The target is Immunity protein 22 from Chryseobacterium: MKEKVYSIDNYWDMTVIEGMADFKDNPCYFVNIFSENQNDWTDEYLLTLLPEDILILGKEVWKYWLYWLATSKETKIPHPHDYADQRKNKSFENLLSVDQNPEEYIKAEHNYQNQIVFNDYLQSNSPTMKAKGLFSGKIDGTETFVEWLDEVPLL

The starting antibody Fv, numbered sequentially along each chain: VH: QVQLQQSGPRLVRPSQTLSLTCAISGDSITAKGSGYNWIRQSPSRGLEWLGYTRYDYGWWNDYAVSVKSRITVNPDTSRNQFTLQLNSVTPEDTALYYCARRPGRYYFLYWGQGTLVTVSS VL: QSALTQPASVSGSPGQSITISCTGTSSAVVNGFGLSWYQQHPDKAPKVLLYYGSIRRSGVSSRFSGSKSGNTASLTISGLQAEDQADYHCSSYTGNYNIVFGGGTKLTVL

Backbone model:
Amino acid sequence: MKEKVYSIDNYWDMTVIEGMADFKDNPCYFVNIFSENQNDWTDEYLLTLLPEDILILGKEVWKYWLYWLATSKETKIPHPHDYADQRKNKSFENLLSVDQNPEEYIKAEHNYQNQIVFNDYLQSNSPTMKAKGLFSGKIDGTETFVEWLDEVPLL
Amino acid sequence: QVQLQQSGPRLVRPSQTLSLTCAISGDSITAKGSGYNWIRQSPSRGLEWLGYTRYDYGWWNDYAVSVKSRITVNPDTSRNQFTLQLNSVTPEDTALYYCARRPGRYYFLYWGQGTLVTVSS
Amino acid sequence: QSALTQPASVSGSPGQSITISCTGTSSAVVNGFGLSWYQQHPDKAPKVLLYYGSIRRSGVSSRFSGSKSGNTASLTISGLQAEDQADYHCSSYTGNYNIVFGGGTKLTVL
Repeated sequence: MKEKVYSIDNYWDMTVIEGMADFKDNPCYFVNIFSENQNDWTDEYLLTLLPEDILILGKEVWKYWLYWLATSKETKIPHPHDYADQRKNKSFENLLSVDQNPEEYIKAEHNYQNQIVFNDYLQSNSPTMKAKGLFSGKIDGTETFVEWLDEVPLL
Repeated sequence: QVQLQQSGPRLVRPSQTLSLTCAISGDSITAKGSGYNWIRQSPSRGLEWLGYTRYDYGWWNDYAVSVKSRITVNPDTSRNQFTLQLNSVTPEDTALYYCARRPGRYYFLYWGQGTLVTVSS
Repeated sequence: QSALTQPASVSGSPGQSITISCTGTSSAVVNGFGLSWYQQHPDKAPKVLLYYGSIRRSGVSSRFSGSKSGNTASLTISGLQAEDQADYHCSSYTGNYNIVFGGGTKLTVL
């Protein structure tokens, strides 16, 4: 009935747009379908099944983002998007500084590598299901649930 | 109705800066979940994504590798518009330039009317 | 960025089905839900037809369909009509908000 949400990767104005959740006991990545007529997001989603090893990477990416959000003022580590941007231009060795929390930079680098692998999987695999998703629980991505309705196979 | 209206000069001299503006109506440039992009089209290169600006707890930008050293995309929230600046242009930058909005990450739903920019002496 | 290769032109007669291919250097470049198709009539901006691989934009005819096999995505237009004469572009999301386009295909309706 209600399925566990593992991450909320994107949202807008209380609408969950992208993330990971269970779908009939199988993990999936979901993405919202935008309506041009409404100029707004809908309650319909496309679902891509995830193998367990990809789910684990995605969970670690989400866990790091929550960690960064809670600790960024103390650690002074850049937002994950800024870190990724710097890594495009500099190797990890050139970013690392002992005086700037080297342990925290190692965590940021691990997260960056997990994001690459996770995103490569999503770029290589098509959605296989469409469904209506009713999200509930905490909107901040903790203790969040979804009920999938009106499921339609794709392809 | 979301609409994108472009403006800017159509002729630019080599080595100068190309500047274009895209005004947004029917939505806010700070609408979360959307990115505002510049794309150009030429016979030799086809469509080419150049870069974007996007609001998500602050402003984020990224640019295509081919132009990254020369390009800036800037939002202007007070006028609800965004700009393209492309420095040190050459005749290879001659193209039809579009601004476009993507809701989320993956596809461009709303497009400006296009501005043909010629780079020549 | 990885290139997407499309045939320069295809043609067909009214009522026929035609297919336009979009081939990347790897399956990661021609990805499932990061793939989109655009139609562009002369002197007009492109308009997205399909996104998330094969999901039709609202108002797009079911004559347009998308599929993917390995490194090649395909746009199929059945029941070809005169107004389908246009340029067609594929695009792919390549991660970190980056997008690449194919070279485009000119469709002529004979």

All structures and outcomes described here are computed predictions, and none has been measured in an experiment.

## Mutant 1: heavy-chain 57

Changing Y to I at position 57 of the heavy chain leaves predicted binding about the same. Y57, in CDR-H2, hydrogen-bonds to target Y11, whereas isoleucine finds no lasting partner, so that bond appears dispensable. The starting design remains the running best.

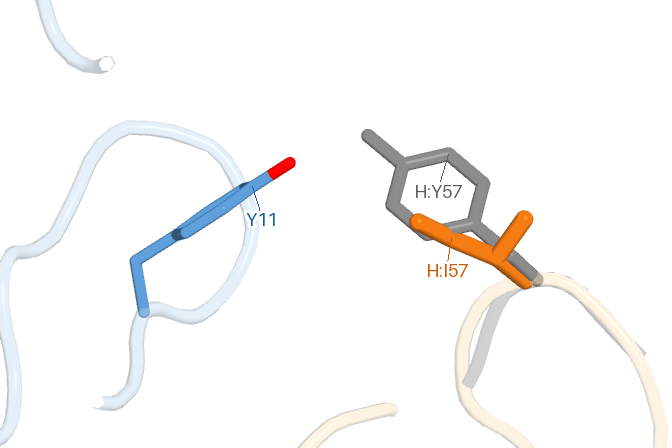
Heavy-chain Y to I at position 57 is shown with the old binder overlaid on the new pose, the old side chain gray, the new one orange and target Y11 blue. Only one of the repeated predictions is pictured each time, with dashes for its possible hydrogen bonds; the discussion ignores those that don't recur across predictions.

## Mutant 2: heavy-chain 31

With A to H at position 31 in heavy-chain CDR-H1, computed binding holds level. Both side chains only graze target W12, so the added ring finds little use. Light-chain F33 and Y52 lose packing against target L122 and I33, respectively. The mutation is not kept.

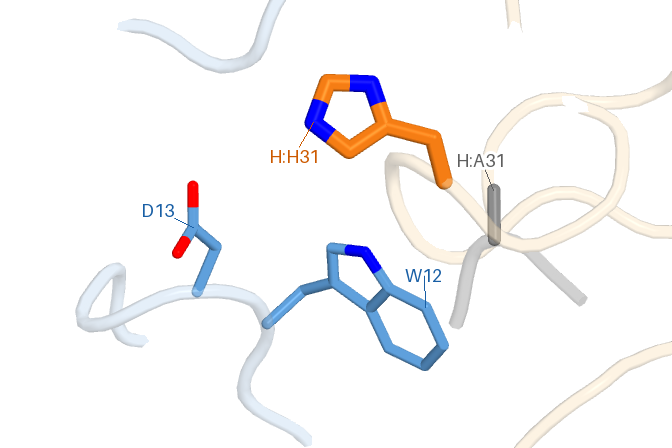
Heavy-chain A to H at position 31, beside target W12 and D13.

## Mutant 3: heavy-chain 34

The heavy-chain mutation S to M at position 34 improves the modelled interface. Serine has no stable target contact, while methionine reaches from CDR-H1 to target F34, and a flexible nonpolar chain plausibly suits that aromatic surface. Heavy-chain K32 also gains a hydrogen bond to target T15, though heavy-chain Y110 loses its bond to target N39. This becomes the running best.

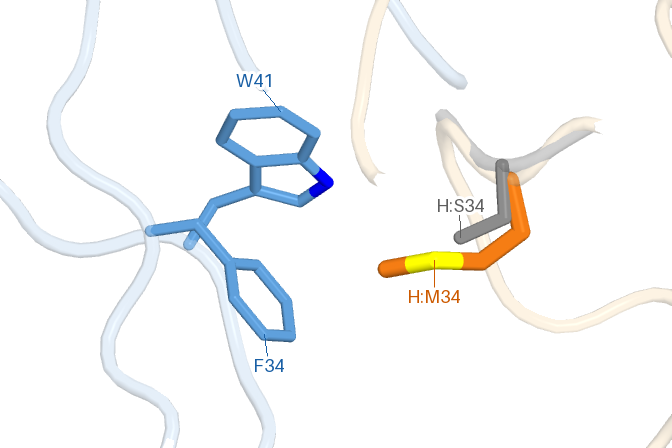
Heavy-chain S to M at position 34, near target F34 and W41, with the old binder overlaid on the new pose.

## Mutant 4: light-chain 55

Light-chain I to V at position 55, in CDR-L2, has a neutral predicted effect. Isoleucine rests against target L46, which the shorter valine hardly reaches. Either that packing matters little or gains elsewhere offset it, such as heavy-chain K32 settling against target T15. I55 stays.

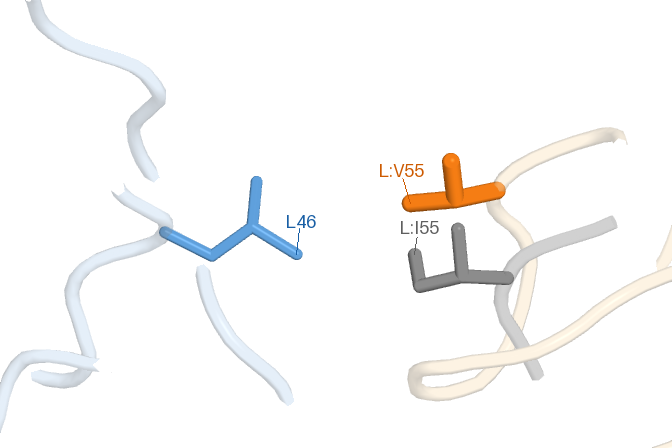
Light-chain I to V at position 55, beside target L46.

## Mutant 5: light-chain 55 and 57

When the light chain takes I to L at position 55 and R to Y at position 57, computed binding goes down. L55 still contacts target L46 and adds L154. Y57 hydrogen-bonds to target E36 and lies against it, but cannot reproduce arginine's salt bridge. Nearby in CDR-L2, Y52 loses its hydrogen bond to the target N32 backbone. Either loss could matter, and neither mutation can be blamed alone. Both are dropped.

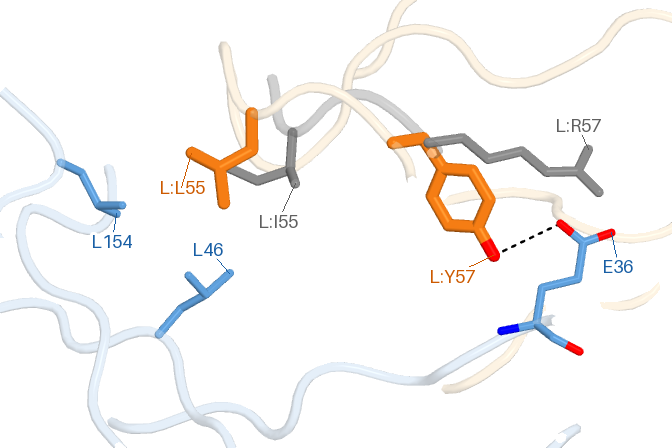
Light-chain I to L at position 55 and R to Y at position 57, with target E36, L46 and L154.

## Mutant 6: heavy-chain 106 and light-chain 52

Pairing heavy-chain Y to N at position 106 with light-chain Y to L at position 52 makes predicted binding weaker. In CDR-H3, Y106 packs against and hydrogen-bonds to target E18, while asparagine merely brushes target N32, F34 and W41. Light-chain L52 retains target L46 but gives up V31 and the N32 backbone bond. Each mutation removes both a ring and a hydroxyl, and their costs cannot be separated. The tyrosines stay.

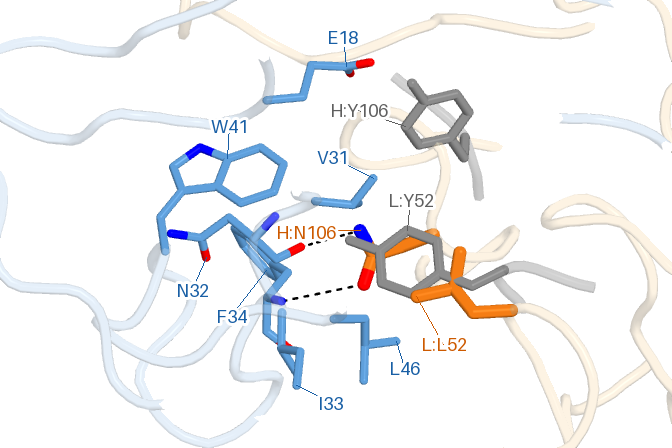
Heavy-chain Y to N at position 106 and light-chain Y to L at position 52, among target residues including E18, V31, N32 and L46.

## Mutant 7: light-chain 31 and 33

Light-chain N to S at position 31 and F to I at position 33 together send computed binding up. Serine preserves asparagine's packing against target Q123. Isoleucine keeps target V31 and P127 while releasing Y29 and T48, and light-chain G32 gains a backbone hydrogen bond with target Q123. Smaller side chains may let CDR-L1 seat its backbone better, although the credit belongs to the pair. Both enter the running best.

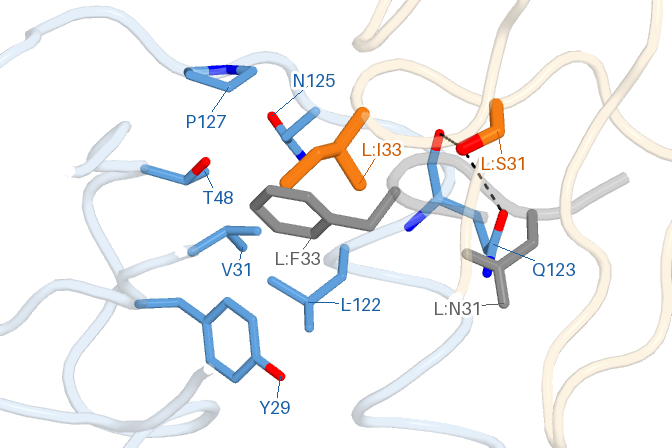
Light-chain N to S at position 31 and F to I at position 33, among target residues including Y29, V31, Q123 and P127.

## Mutant 8: heavy-chain 56

After D to K at position 56 in heavy-chain CDR-H2, predicted binding is stronger. Aspartate sits near the like charge of target D9. Lysine instead forms a salt bridge with D9, hydrogen-bonds to the target N10 backbone and lies against Y11. Turning repulsion into attraction is the likely explanation. Heavy-chain Y106 also shifts its hydrogen bond from target E18 to Y29. K56 is carried forward.

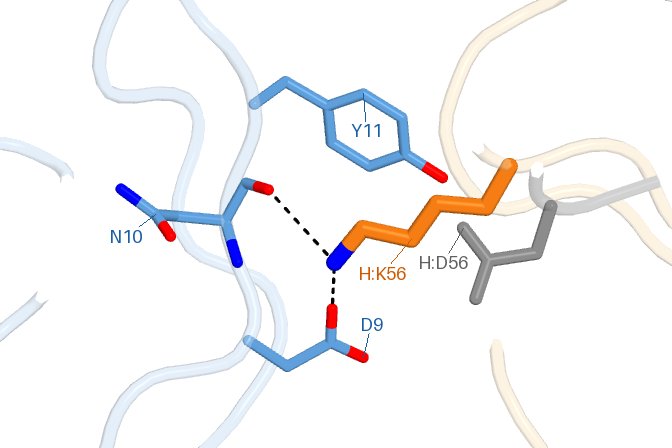
Heavy-chain D to K at position 56, with target D9, N10 and Y11.

## Mutant 9: light-chain 98

For light-chain N to F at position 98, the predicted effect is negative. Either residue at this CDR-L3 site only skims target K88, so direct contacts do not explain the result. Light-chain I33 loses its backbone hydrogen bond with target N125, which may signal an indirect disturbance. N98 is retained.

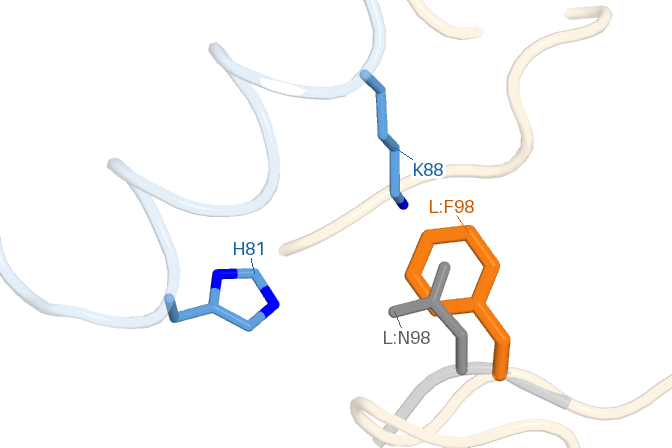
Light-chain N to F at position 98, near target H81 and K88.

## Mutant 10: light-chain 52

Mutating Y to W at position 52 of the light chain makes predicted binding far weaker. Tryptophan still covers target V31 and L46 but lacks tyrosine's hydrogen bond to the N32 backbone. Heavy-chain G33, K56 and D62 also lose hydrogen bonds to the target, suggesting that the bulkier ring shifts the wider fit. The running best keeps Y52.

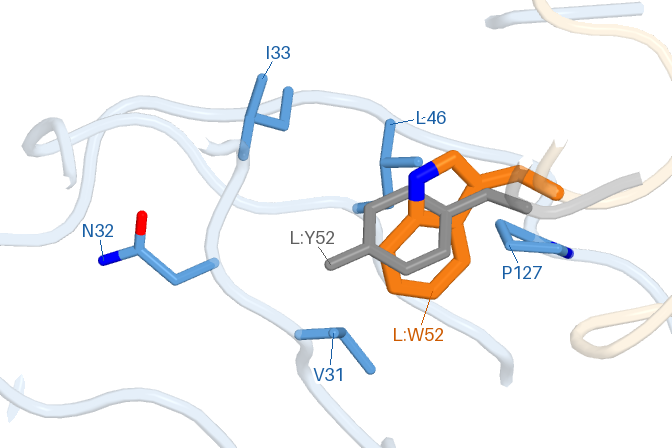
Light-chain Y to W at position 52, with target V31, N32, I33, L46 and P127.

## Mutant 11: light-chain 96

Light-chain N to P at position 96 leaves computed binding essentially unchanged. This CDR-L3 residue trades packing against target H81 for K88, and light-chain S31 gains a hydrogen bond to the target Q123 backbone. The exchange appears even, and proline is not adopted.

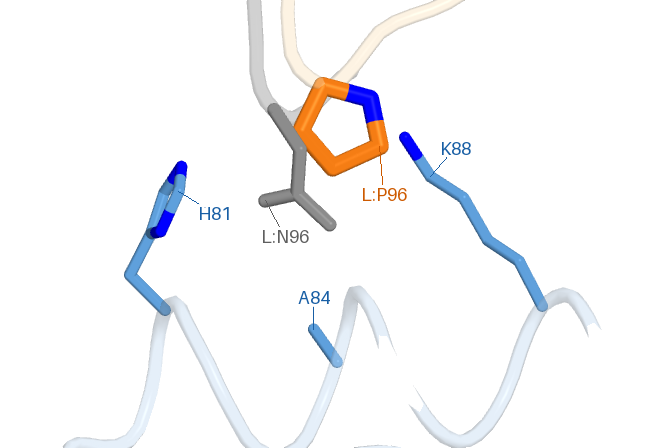
Light-chain N to P at position 96, near target H81, A84 and K88.

## Mutant 12: light-chain 96 again

With light-chain N to L at position 96, the predicted effect is neutral. Leucine lies against target H81 as asparagine does, so an amide seems unnecessary here. Elsewhere, light-chain Y97 gains contact with H81, while light-chain I33 loses its backbone bond with target N125. The running best stands.

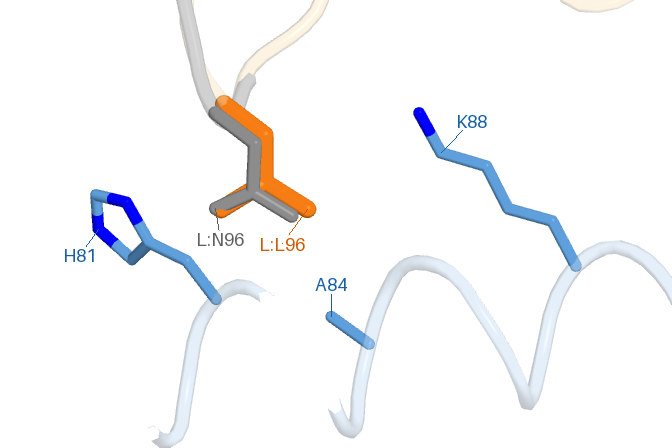
Light-chain N to L at position 96, near target H81, A84 and K88.

## Mutant 13: light-chain 32 and 33

When light-chain G to T at position 32 joins I to H at position 33, the modelled interface deteriorates. Threonine keeps glycine's backbone bond with target Q123, and both new side chains hydrogen-bond to the backbone of target L122 and N125. Histidine also bonds to target T48, but loses isoleucine's V31 packing and backbone-to-backbone bond with N125. Burying polar groups may cost more than their new bonds repay, though neither mutation is isolated. Both are set aside.

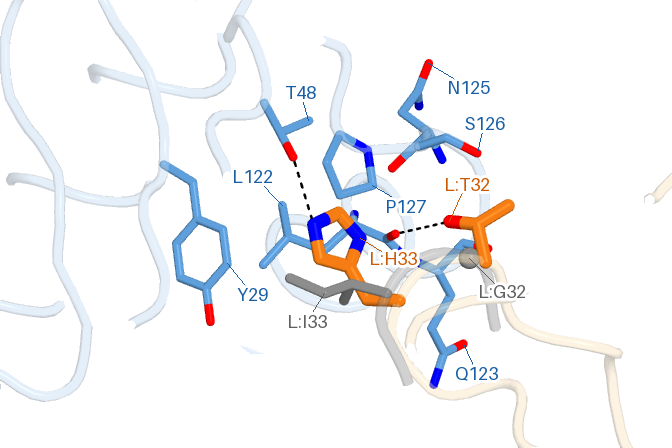
Light-chain G to T at position 32 and I to H at position 33, among target residues including T48, L122, Q123 and N125.

## Mutant 14: heavy-chain 104

Heavy-chain G to N at position 104 sends computed binding sharply down. Asparagine packs against target W41, which glycine scarcely meets. However, heavy-chain K32 leaves target Y11, D13 and T15 for N39 and D40, giving up its salt bridge and hydrogen bond. CDR-H3 may need glycine's small size or backbone freedom to leave neighbouring CDR-H1 in place. G104 stays.

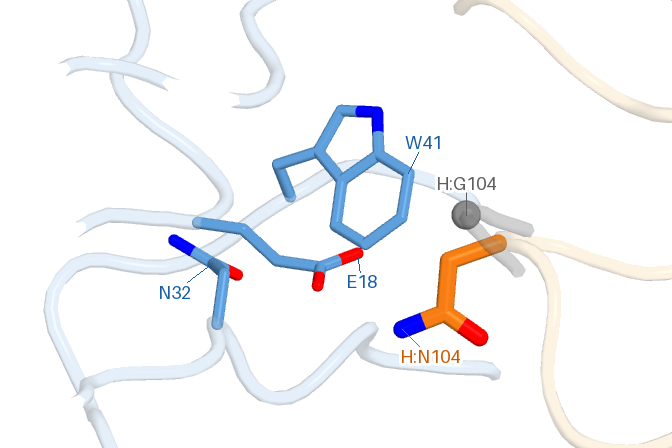
Heavy-chain G to N at position 104, with target E18, N32 and W41.

## Mutant 15: light-chain 55 and 96

Combining light-chain I to L at position 55 with N to S at position 96 makes no clear difference to predicted binding. Residue 55 moves from target L46 to I33, while residue 96 leaves target H81 and only grazes K88. Neither is kept. Leucine's apparent tolerance here suggests that replacing light-chain R57 is the costlier part of mutant 5.

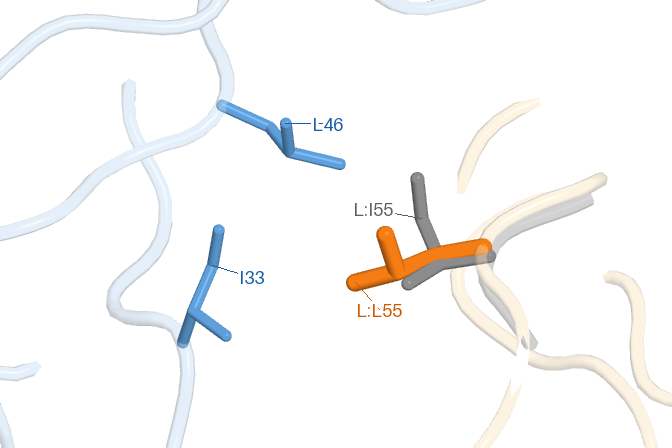
Light-chain I to L at position 55, beside target I33 and L46.

## Mutant 16: heavy-chain 36

The heavy-chain mutation Y to W at position 36 has a positive predicted effect. Neither ring at this CDR-H1 site makes a persistent target contact. In CDR-H3, however, R101 gains a hydrogen bond to target N39 and Y110 to target E36. Tryptophan may support that loop from within the antibody, though the contacts do not establish how. W36 joins the running best.

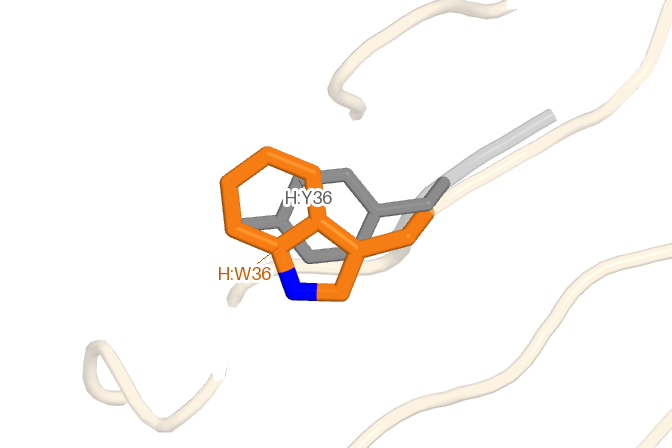
Heavy-chain Y to W at position 36, with no target residue near enough to show.

## Mutant 17: light-chain 93

With Y to Q at position 93 in light-chain CDR-L3, predicted binding is weaker. Tyrosine's packing against target Q123 gives way to a hydrogen bond from the new residue's backbone. Heavy-chain W60 loses target W65, and heavy-chain D62 leaves target H81 and sits near the like charge of D85. The ring may help hold both chains in position. Y93 is retained.

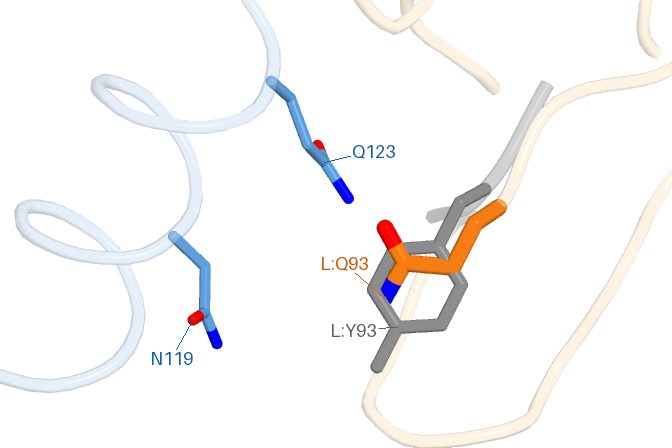
Light-chain Y to Q at position 93, beside target N119 and Q123.

## The overall best and what the predictions favor

Mutant 16 is the overall best, with a confidently modelled interface and far stronger predicted binding than the start. It carries the new heavy-chain residues M34, W36 and K56 and the new light-chain residues S31 and I33.

Its sequence is: VH: QVQLQQSGPRLVRPSQTLSLTCAISGDSITAKGMGWNWIRQSPSRGLEWLGYTRYKYGWWNDYAVSVKSRITVNPDTSRNQFTLQLNSVTPEDTALYYCARRPGRYYFLYWGQGTLVTVSS VL: QSALTQPASVSGSPGQSITISCTGTSSAVVSGIGLSWYQQHPDKAPKVLLYYGSIRRSGVSSRFSGSKSGNTASLTISGLQAEDQADYHCSSYTGNYNIVFGGGTKLTVL

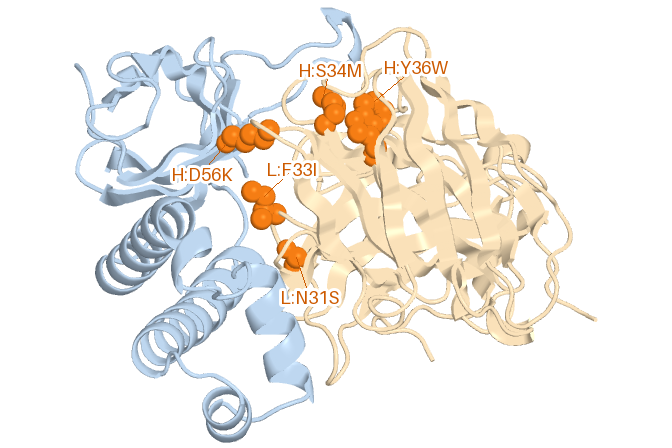
The whole final complex, with the target pale blue, the binder pale orange and side chains that differ from the start as orange spheres.

On the heavy chain, the predictions favor positive side chains facing the target's acids: K56 at D9, alongside the unvaried K32 at D13, R105 at E18 and K68 at D82 and D85. They also favor nonpolar cover for target F34 and W41, supplied by heavy-chain M34 and P103, with tryptophan at position 36 and glycine at 104.

On the light chain, they favor Y52, which combines packing against target V31 and L46 with a bond to the N32 backbone. The compact S31, G32 and nonpolar I33 suit the target stretch from Q123 to P127. Aromatic Y93 against target Q123 is worth keeping, as probably is positive R57 at target E36. Light-chain positions 55 and 96 tolerate several side chains without predicted gain.

The predictions argue against an acid facing target D9, asparagine at heavy-chain 104, tryptophan at light-chain 52, glutamine at light-chain 93, phenylalanine at light-chain 98, and the polar pair tried at light-chain 32 and 33. Added local contacts can accompany weaker predicted binding, so each should be weighed against what the rest of the interface loses.